# Mutating a minibinder against a four helix bundle protein

The target is a four helix bundle protein from a Planctomycetota bacterium, or possibly one domain of it: MASDGFRGLMVWQRSMDAAELVHSLSRSFPKDELYGMVSQLRRASTSVPMNIAEGYKRRRYKKDYVKFLIMAHGSEAEMETALELCVRFKYVDAERGSKLIAEYDEIGRMLSSLIDKIDGA

The starting design is a 64-residue minibinder: MLEKLKKKFLKARAKVRKSGEFDIDKILKVNKAEEEYFKEKYGSGKYKELTEEEYELMKKYENE

In silico complex, binder last:
Amino acid sequence: MASDGFRGLMVWQRSMDAAELVHSLSRSFPKDELYGMVSQLRRASTSVPMNIAEGYKRRRYKKDYVKFLIMAHGSEAEMETALELCVRFKYVDAERGSKLIAEYDEIGRMLSSLIDKIDGA
Amino acid sequence: MLEKLKKKFLKARAKVRKSGEFDIDKILKVNKAEEEYFKEKYGSGKYKELTEEEYELMKKYENE
Repeated sequence: MASDGFRGLMVWQRSMDAAELVHSLSRSFPKDELYGMVSQLRRASTSVPMNIAEGYKRRRYKKDYVKFLIMAHGSEAEMETALELCVRFKYVDAERGSKLIAEYDEIGRMLSSLIDKIDGA
Repeated sequence: MLEKLKKKFLKARAKVRKSGEFDIDKILKVNKAEEEYFKEKYGSGKYKELTEEEYELMKKYENE
């Protein structure tokens, strides 16, 4: 049933949106970054929702759920740093960059809240 | 009141997915509607998950 799917988690929905935005933004990056920053951004941004989904599928074991959510949180933190570098490198303007970094920060706070809920249960 | 916030949020979320063009300002607008709905529904500090009914309503709006 749809009620048991990770697709109902708002943190998953937000991380999917953010990954699509990163994919779109990185299409305009310099070609010499294709196997550098572009590759790194796309790997890290997709890892967030993928780890959320895998943790959710393993959720009957709380430690497994938490483990994958922690991995998602690590990838989210990687995105904050990578995006800050993209702004410093002028690949993304400061206004759009700061908004996207703030979105990843919020995703991280949502992950922390979910982890705390699971550990406290 | 709560029903209005629910519809506003779920329609906004469906529209972002339907458009296929992702823009940070559109995402932030959806996030604002989400925050308003969940704050009214649960108050601050709750993790956010759609009920089965809400998920199905969102999917209905995506297909309109």

The target's site combines nonpolar side chains (L9, M10, L21, L100, L114) with charged ones (R7, R14, D17, E20, K99, E103). The binder meets it with three helices and their connecting loops. All structures and binding effects here, however believable, are computed rather than measured. Each variant is made from, and compared with, the current lead: the best design so far.

## Helix 2 and the binder's C-terminal region

The first mutation is E34A. The binder's E34, on helix 2, rests against target M10 and forms a salt bridge with target R14. The variant is inferior by the score. Alanine makes no lasting contact, so the loss probably reflects both the missing charge pair and the missing packing.

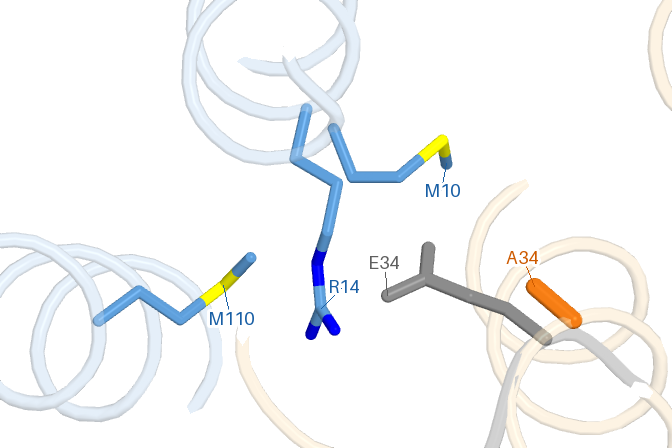
E34A beside target M10, R14 and M110, with the old side chain gray, the new one orange and target residues blue. In every panel, a dashed line is a polar contact in that particular model; the text goes by what most predictions agree on, which may be fewer bonds.

Y55H alters the helix 3 tyrosine that lies against target R7. It is predicted to diminish binding sharply, and the binder can no longer be placed reliably. Histidine's smaller, more polar ring may cover the arginine poorly.

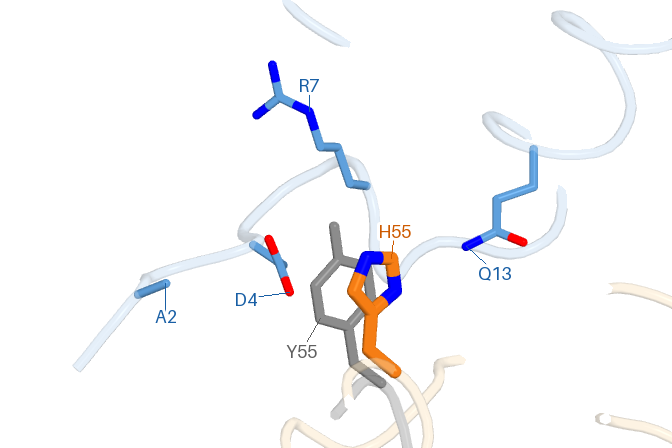
Y55H with target A2, D4, R7 and Q13.

In the loop before helix 3, E49K reverses the charge of a residue touching target L9. By the score, the result is far inferior. No dependable complex emerges, and the original contact with an uncharged leucine does not explain such sensitivity.

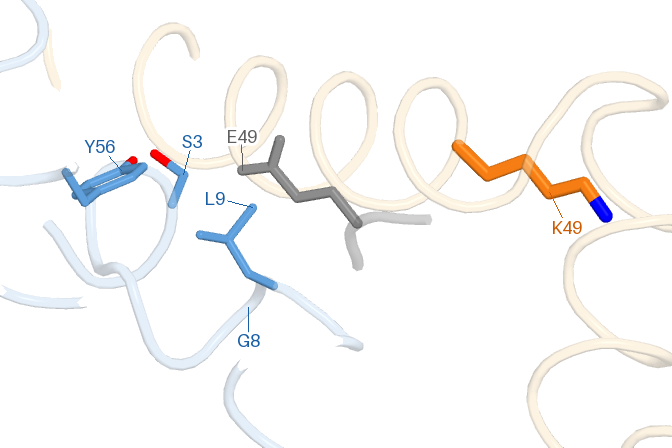
E49K, overlaid on the earlier design's pose, near target G8, L9 and Y56.

E34R puts arginine in place of the glutamate that meets target M10 and R14. Predicted binding diminishes greatly, leaving the binding mode uncertain. A likely cause is that attraction to R14 becomes repulsion, which would explain why this costs more than alanine does.

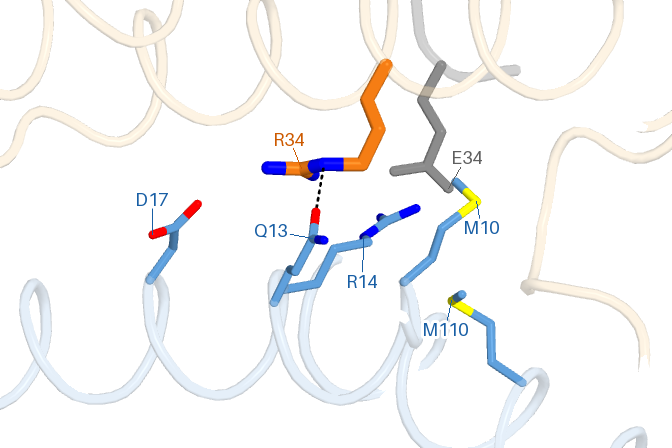
E34R among target M10, Q13, R14 and D17.

Y55F removes only the hydroxyl from the ring beside target R7. The variant is about level by the score and is not adopted. Phenylalanine keeps R7 and adds target S3 and D4, while binder R13 loses target M10 and binder R17 loses its salt bridge to target D17. The hydroxyl appears dispensable.

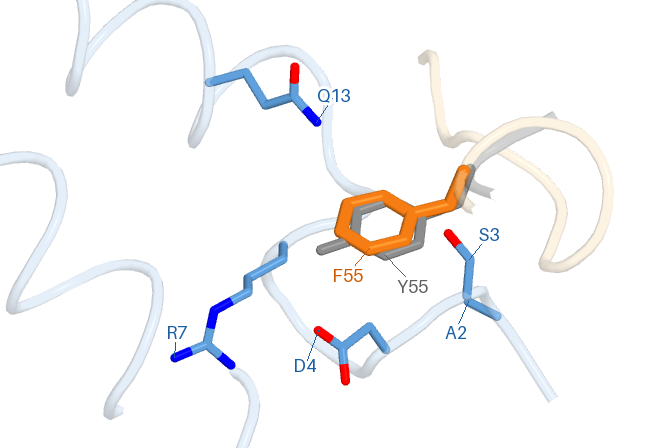
Y55F with target S3, D4 and R7.

N31S shortens a helix 2 residue that leans on target R14 and hydrogen-bonds to target E103. This mutation is predicted to diminish binding. Serine hydrogen-bonds to both, and binder Y55 gains target D4, but two salt bridges disappear: binder R17 to target D17, and binder E35 to target R14. Those losses may outweigh the new bonds.

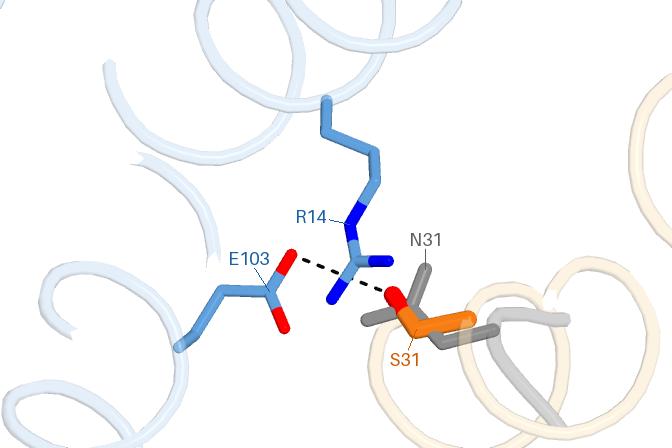
N31S next to target R14 and E103.

E49L and Y55E together change the residues touching target L9 and R7, respectively. The pair is far inferior by the score and yields no trustworthy pose. Losing the ring at binder position 55 is a plausible cause, but the two effects cannot be separated.

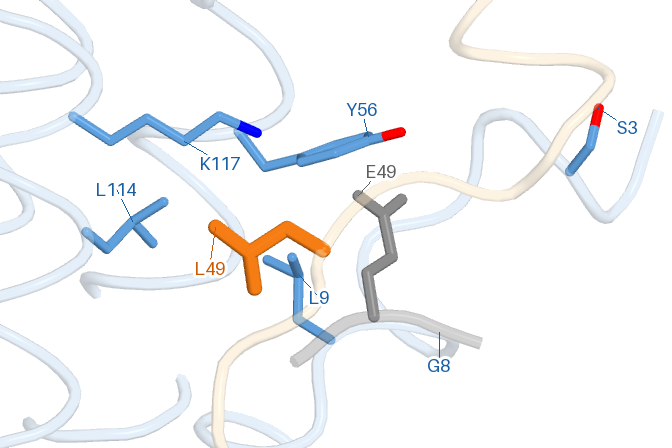
E49L, overlaid on the earlier design's pose, near target G8, L9 and Y56.

Y55Q replaces the ring against target R7 with a flexible, neutral amide. Binding is predicted to diminish steeply, and the binder's placement is unresolved. Read alongside histidine and phenylalanine, this suggests that the position needs a broad, mostly nonpolar ring.

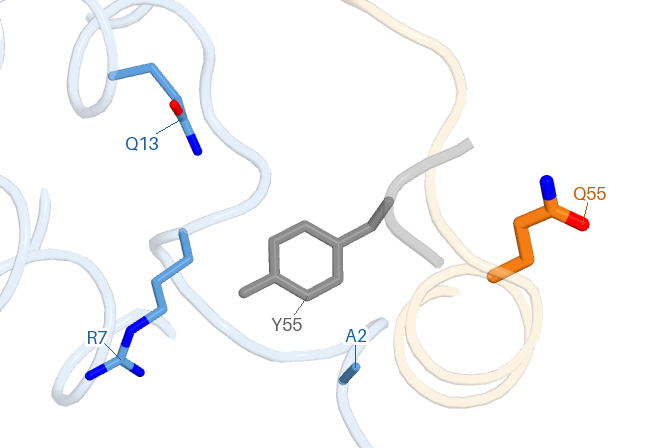
Y55Q, overlaid on the earlier design's pose, with target A2, R7 and Q13.

## The loops and the face of helix 2

The next variant combines D23F, at a loop residue that only grazes target L21, with Y47F, in the other loop against target L114 and K117. It is inferior by the score. Binder F23 finds no stable partner, while F47 keeps both contacts and adds target L9. An exposed nonpolar ring at position 23 could be the cost, though neither mutation is tested alone.

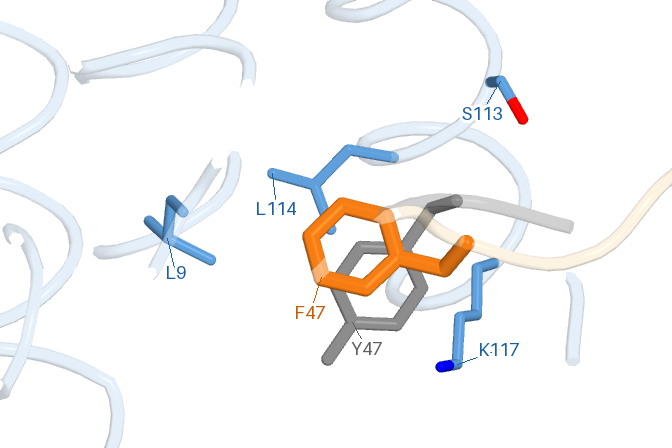
Y47F with target L9, L114 and K117.

N31D turns the amide beside target R14 and E103 into a carboxylate of similar size. It is predicted to diminish binding severely, and no convincing complex forms. Although R14 might welcome an acid, aspartate cannot donate a hydrogen bond to E103 and probably repels it.

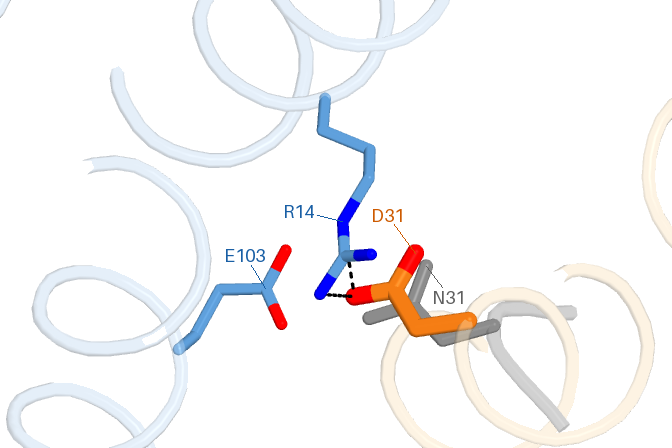
N31D beside target R14 and E103.

F38L exchanges a helix 2 ring that presses on target M10 for a smaller, branched side chain. The variant proves far inferior by the score, with no reliable geometry to inspect. Aromatic rings often pair well with methionine, and leucine may lack the necessary reach or flat surface.

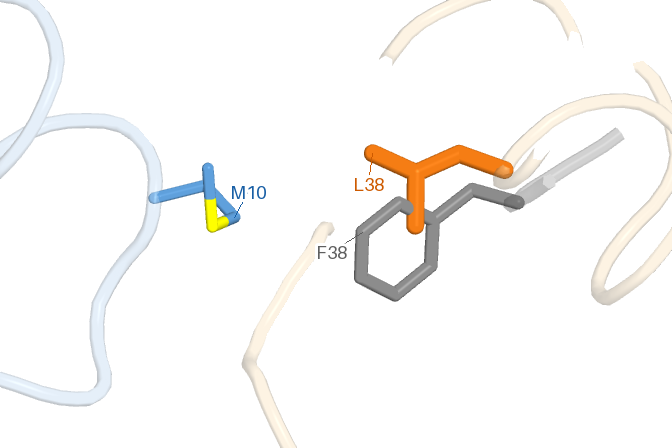
F38L and target M10.

I27Q introduces a polar group where the binder's isoleucine sits against target D17 and L21. Predicted binding diminishes. Glutamine still touches D17 and even hydrogen-bonds to it, but gives up L21. Polar groups must shed water to pair, so the new bond may not repay the lost nonpolar packing.

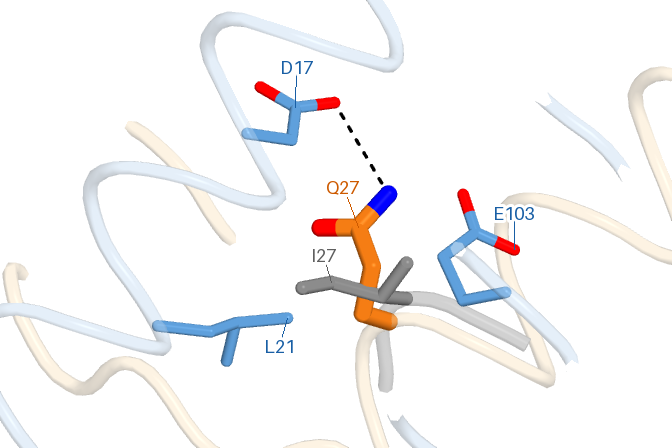
I27Q with target D17, L21 and E103.

L50Y enlarges a loop residue that touches target G8 and M10 and shares a backbone hydrogen bond with G8. Predicted binding is essentially unchanged, so the starting design remains the current lead. Tyrosine preserves these interactions and reaches target Q13, but binder F9 and R13 lose their packing against the target. Gain and loss seem to cancel.

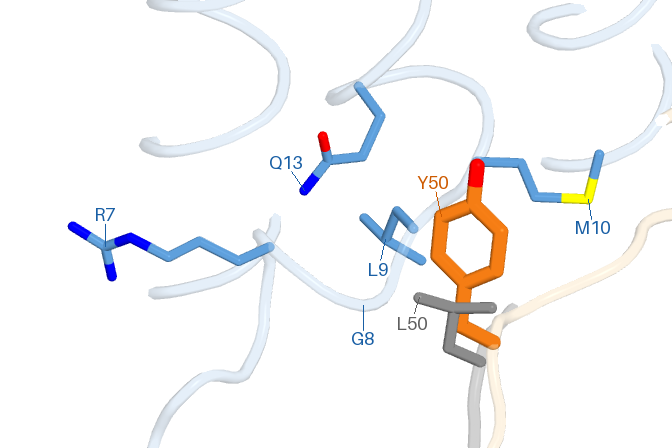
L50Y near target G8, M10 and Q13.

## Around target D17 and L21, and across to L9

F22L trims the loop residue lying over target D17, E20 and L21. The variant is superior by the score and becomes the current lead. Leucine keeps D17 and E20 but not L21. Binder R17 now also rests on target E20, and binder E21 hydrogen-bonds to target S24, while binder R13 leaves target M10. The smaller side chain may let its neighbors settle closer.

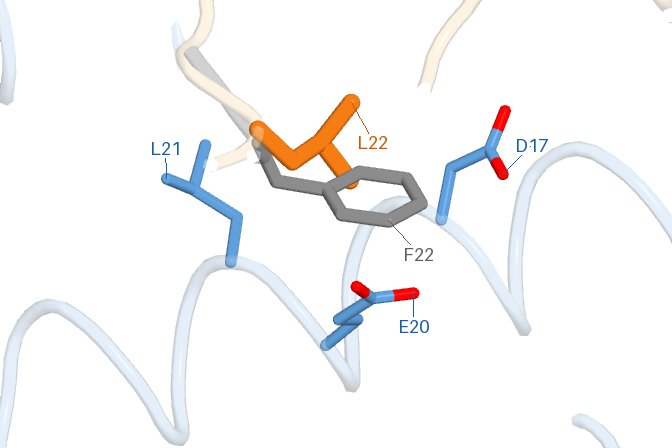
F22L with target D17, E20 and L21.

L22K and E34V come next, changing the new leucine against target D17 and E20 and the glutamate against target M10 and R14. Together they are predicted to diminish binding greatly. Lysine touches target S24 instead of pairing with either acid, and valine keeps M10 without the R14 salt bridge. Binder R17 also loses its bridge to target D17, though binder K59 gains one to target D4. Either mutation, or both, could be responsible.

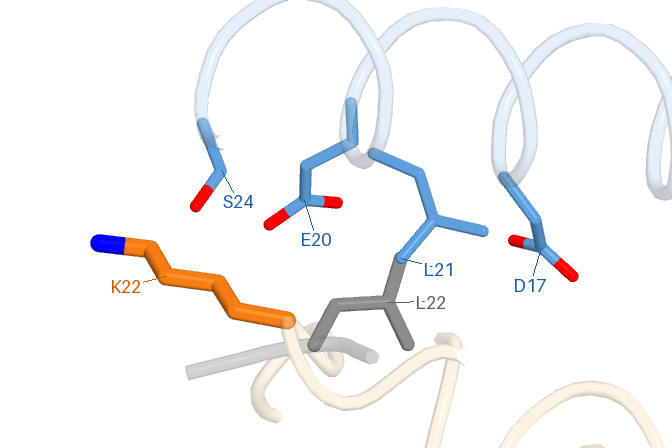
L22K among target D17, E20, L21 and S24.

K6L, at a helix 1 position with no persistent target contact, is paired with N31Y, at the asparagine that meets target R14 and E103. This variant is predicted to boost binding, and both mutations join F22L in the current lead. Tyrosine lies against target R14, D17 and E103 and hydrogen-bonds to D17, while binder L22 takes over the contact with target L21 from binder I27. Since binder L6 still has no partner, Y31 is the likelier contributor, but an effect of K6L on the binder's own helix cannot be excluded.

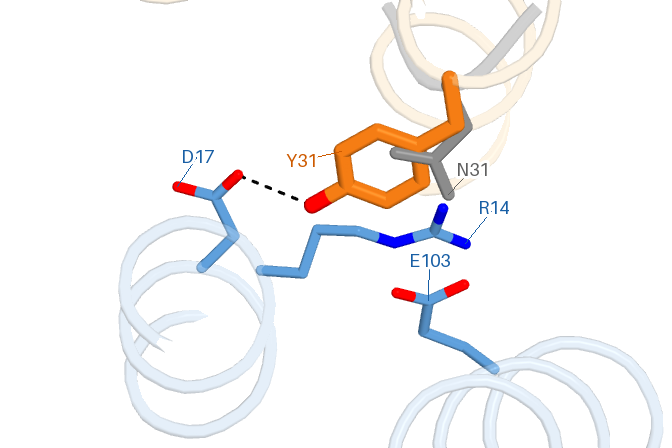
N31Y with target R14, D17 and E103.

I27V shortens the residue against target D17, and E49L accompanies it at the contact with target L9. By the score, the combination is inferior, and neither mutation is kept. Valine loses D17 and only brushes target L21, whereas leucine holds L9 and adds target G8. Reduced packing at binder position 27 may be the cause, although the lost charge at 49 could also matter.

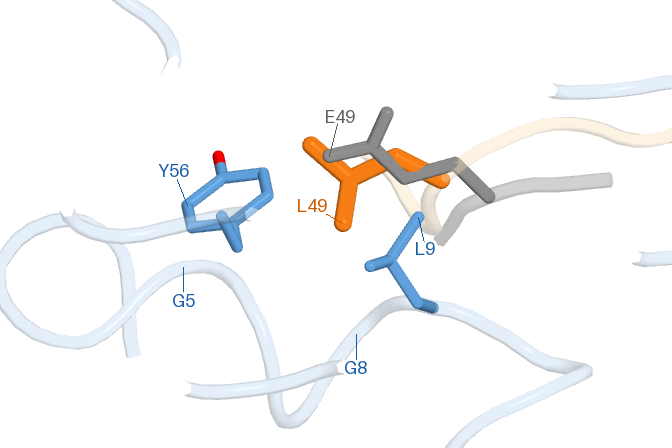
E49L near target G5, G8, L9 and Y56.

## The whole interface

The best design overall carries K6L, F22L and N31Y. It is far superior to the start by the score, and its interface is predicted with confidence.

Its sequence is: MLEKLLKKFLKARAKVRKSGELDIDKILKVYKAEEEYFKEKYGSGKYKELTEEEYELMKKYENE

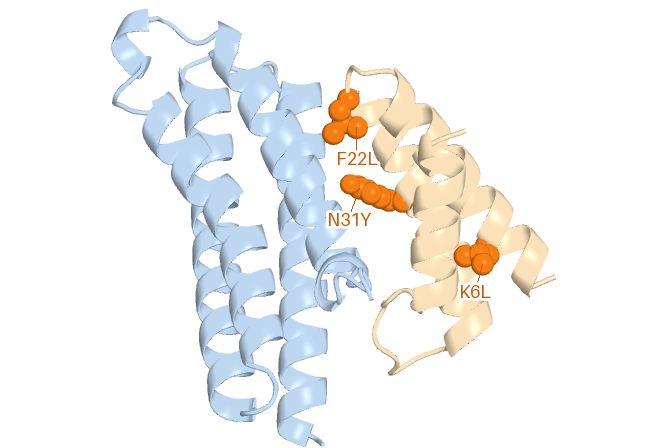
The final complex, with the target pale blue, the binder pale orange and the side chains that differ from the start as orange spheres.

The predictions favor a binder that surrounds target M10, with an aromatic ring at binder position 38 and a glutamate at 34 that also pairs with target R14. Nearby, binder K48 and L50 make backbone hydrogen bonds to target M10 and G8, and position 50 accepts leucine or tyrosine. Against target R7, binder position 55 does best with tyrosine or phenylalanine.

Around target D17, the favored binder residues are leucine at 22, isoleucine at 27 and tyrosine at 31, the last tested only alongside K6L. Binder R17 and D25 supply salt bridges, and I24 and L28 add packing, though none of these four is tested by mutation.

The predictions disfavor positive charge at binder positions 34 and 49, aspartate or serine at 31, glutamine at 27, leucine at 38, and smaller polar residues at 55. Overall, they favor keeping close packing and existing charge pairs over trading them for an extra hydrogen bond.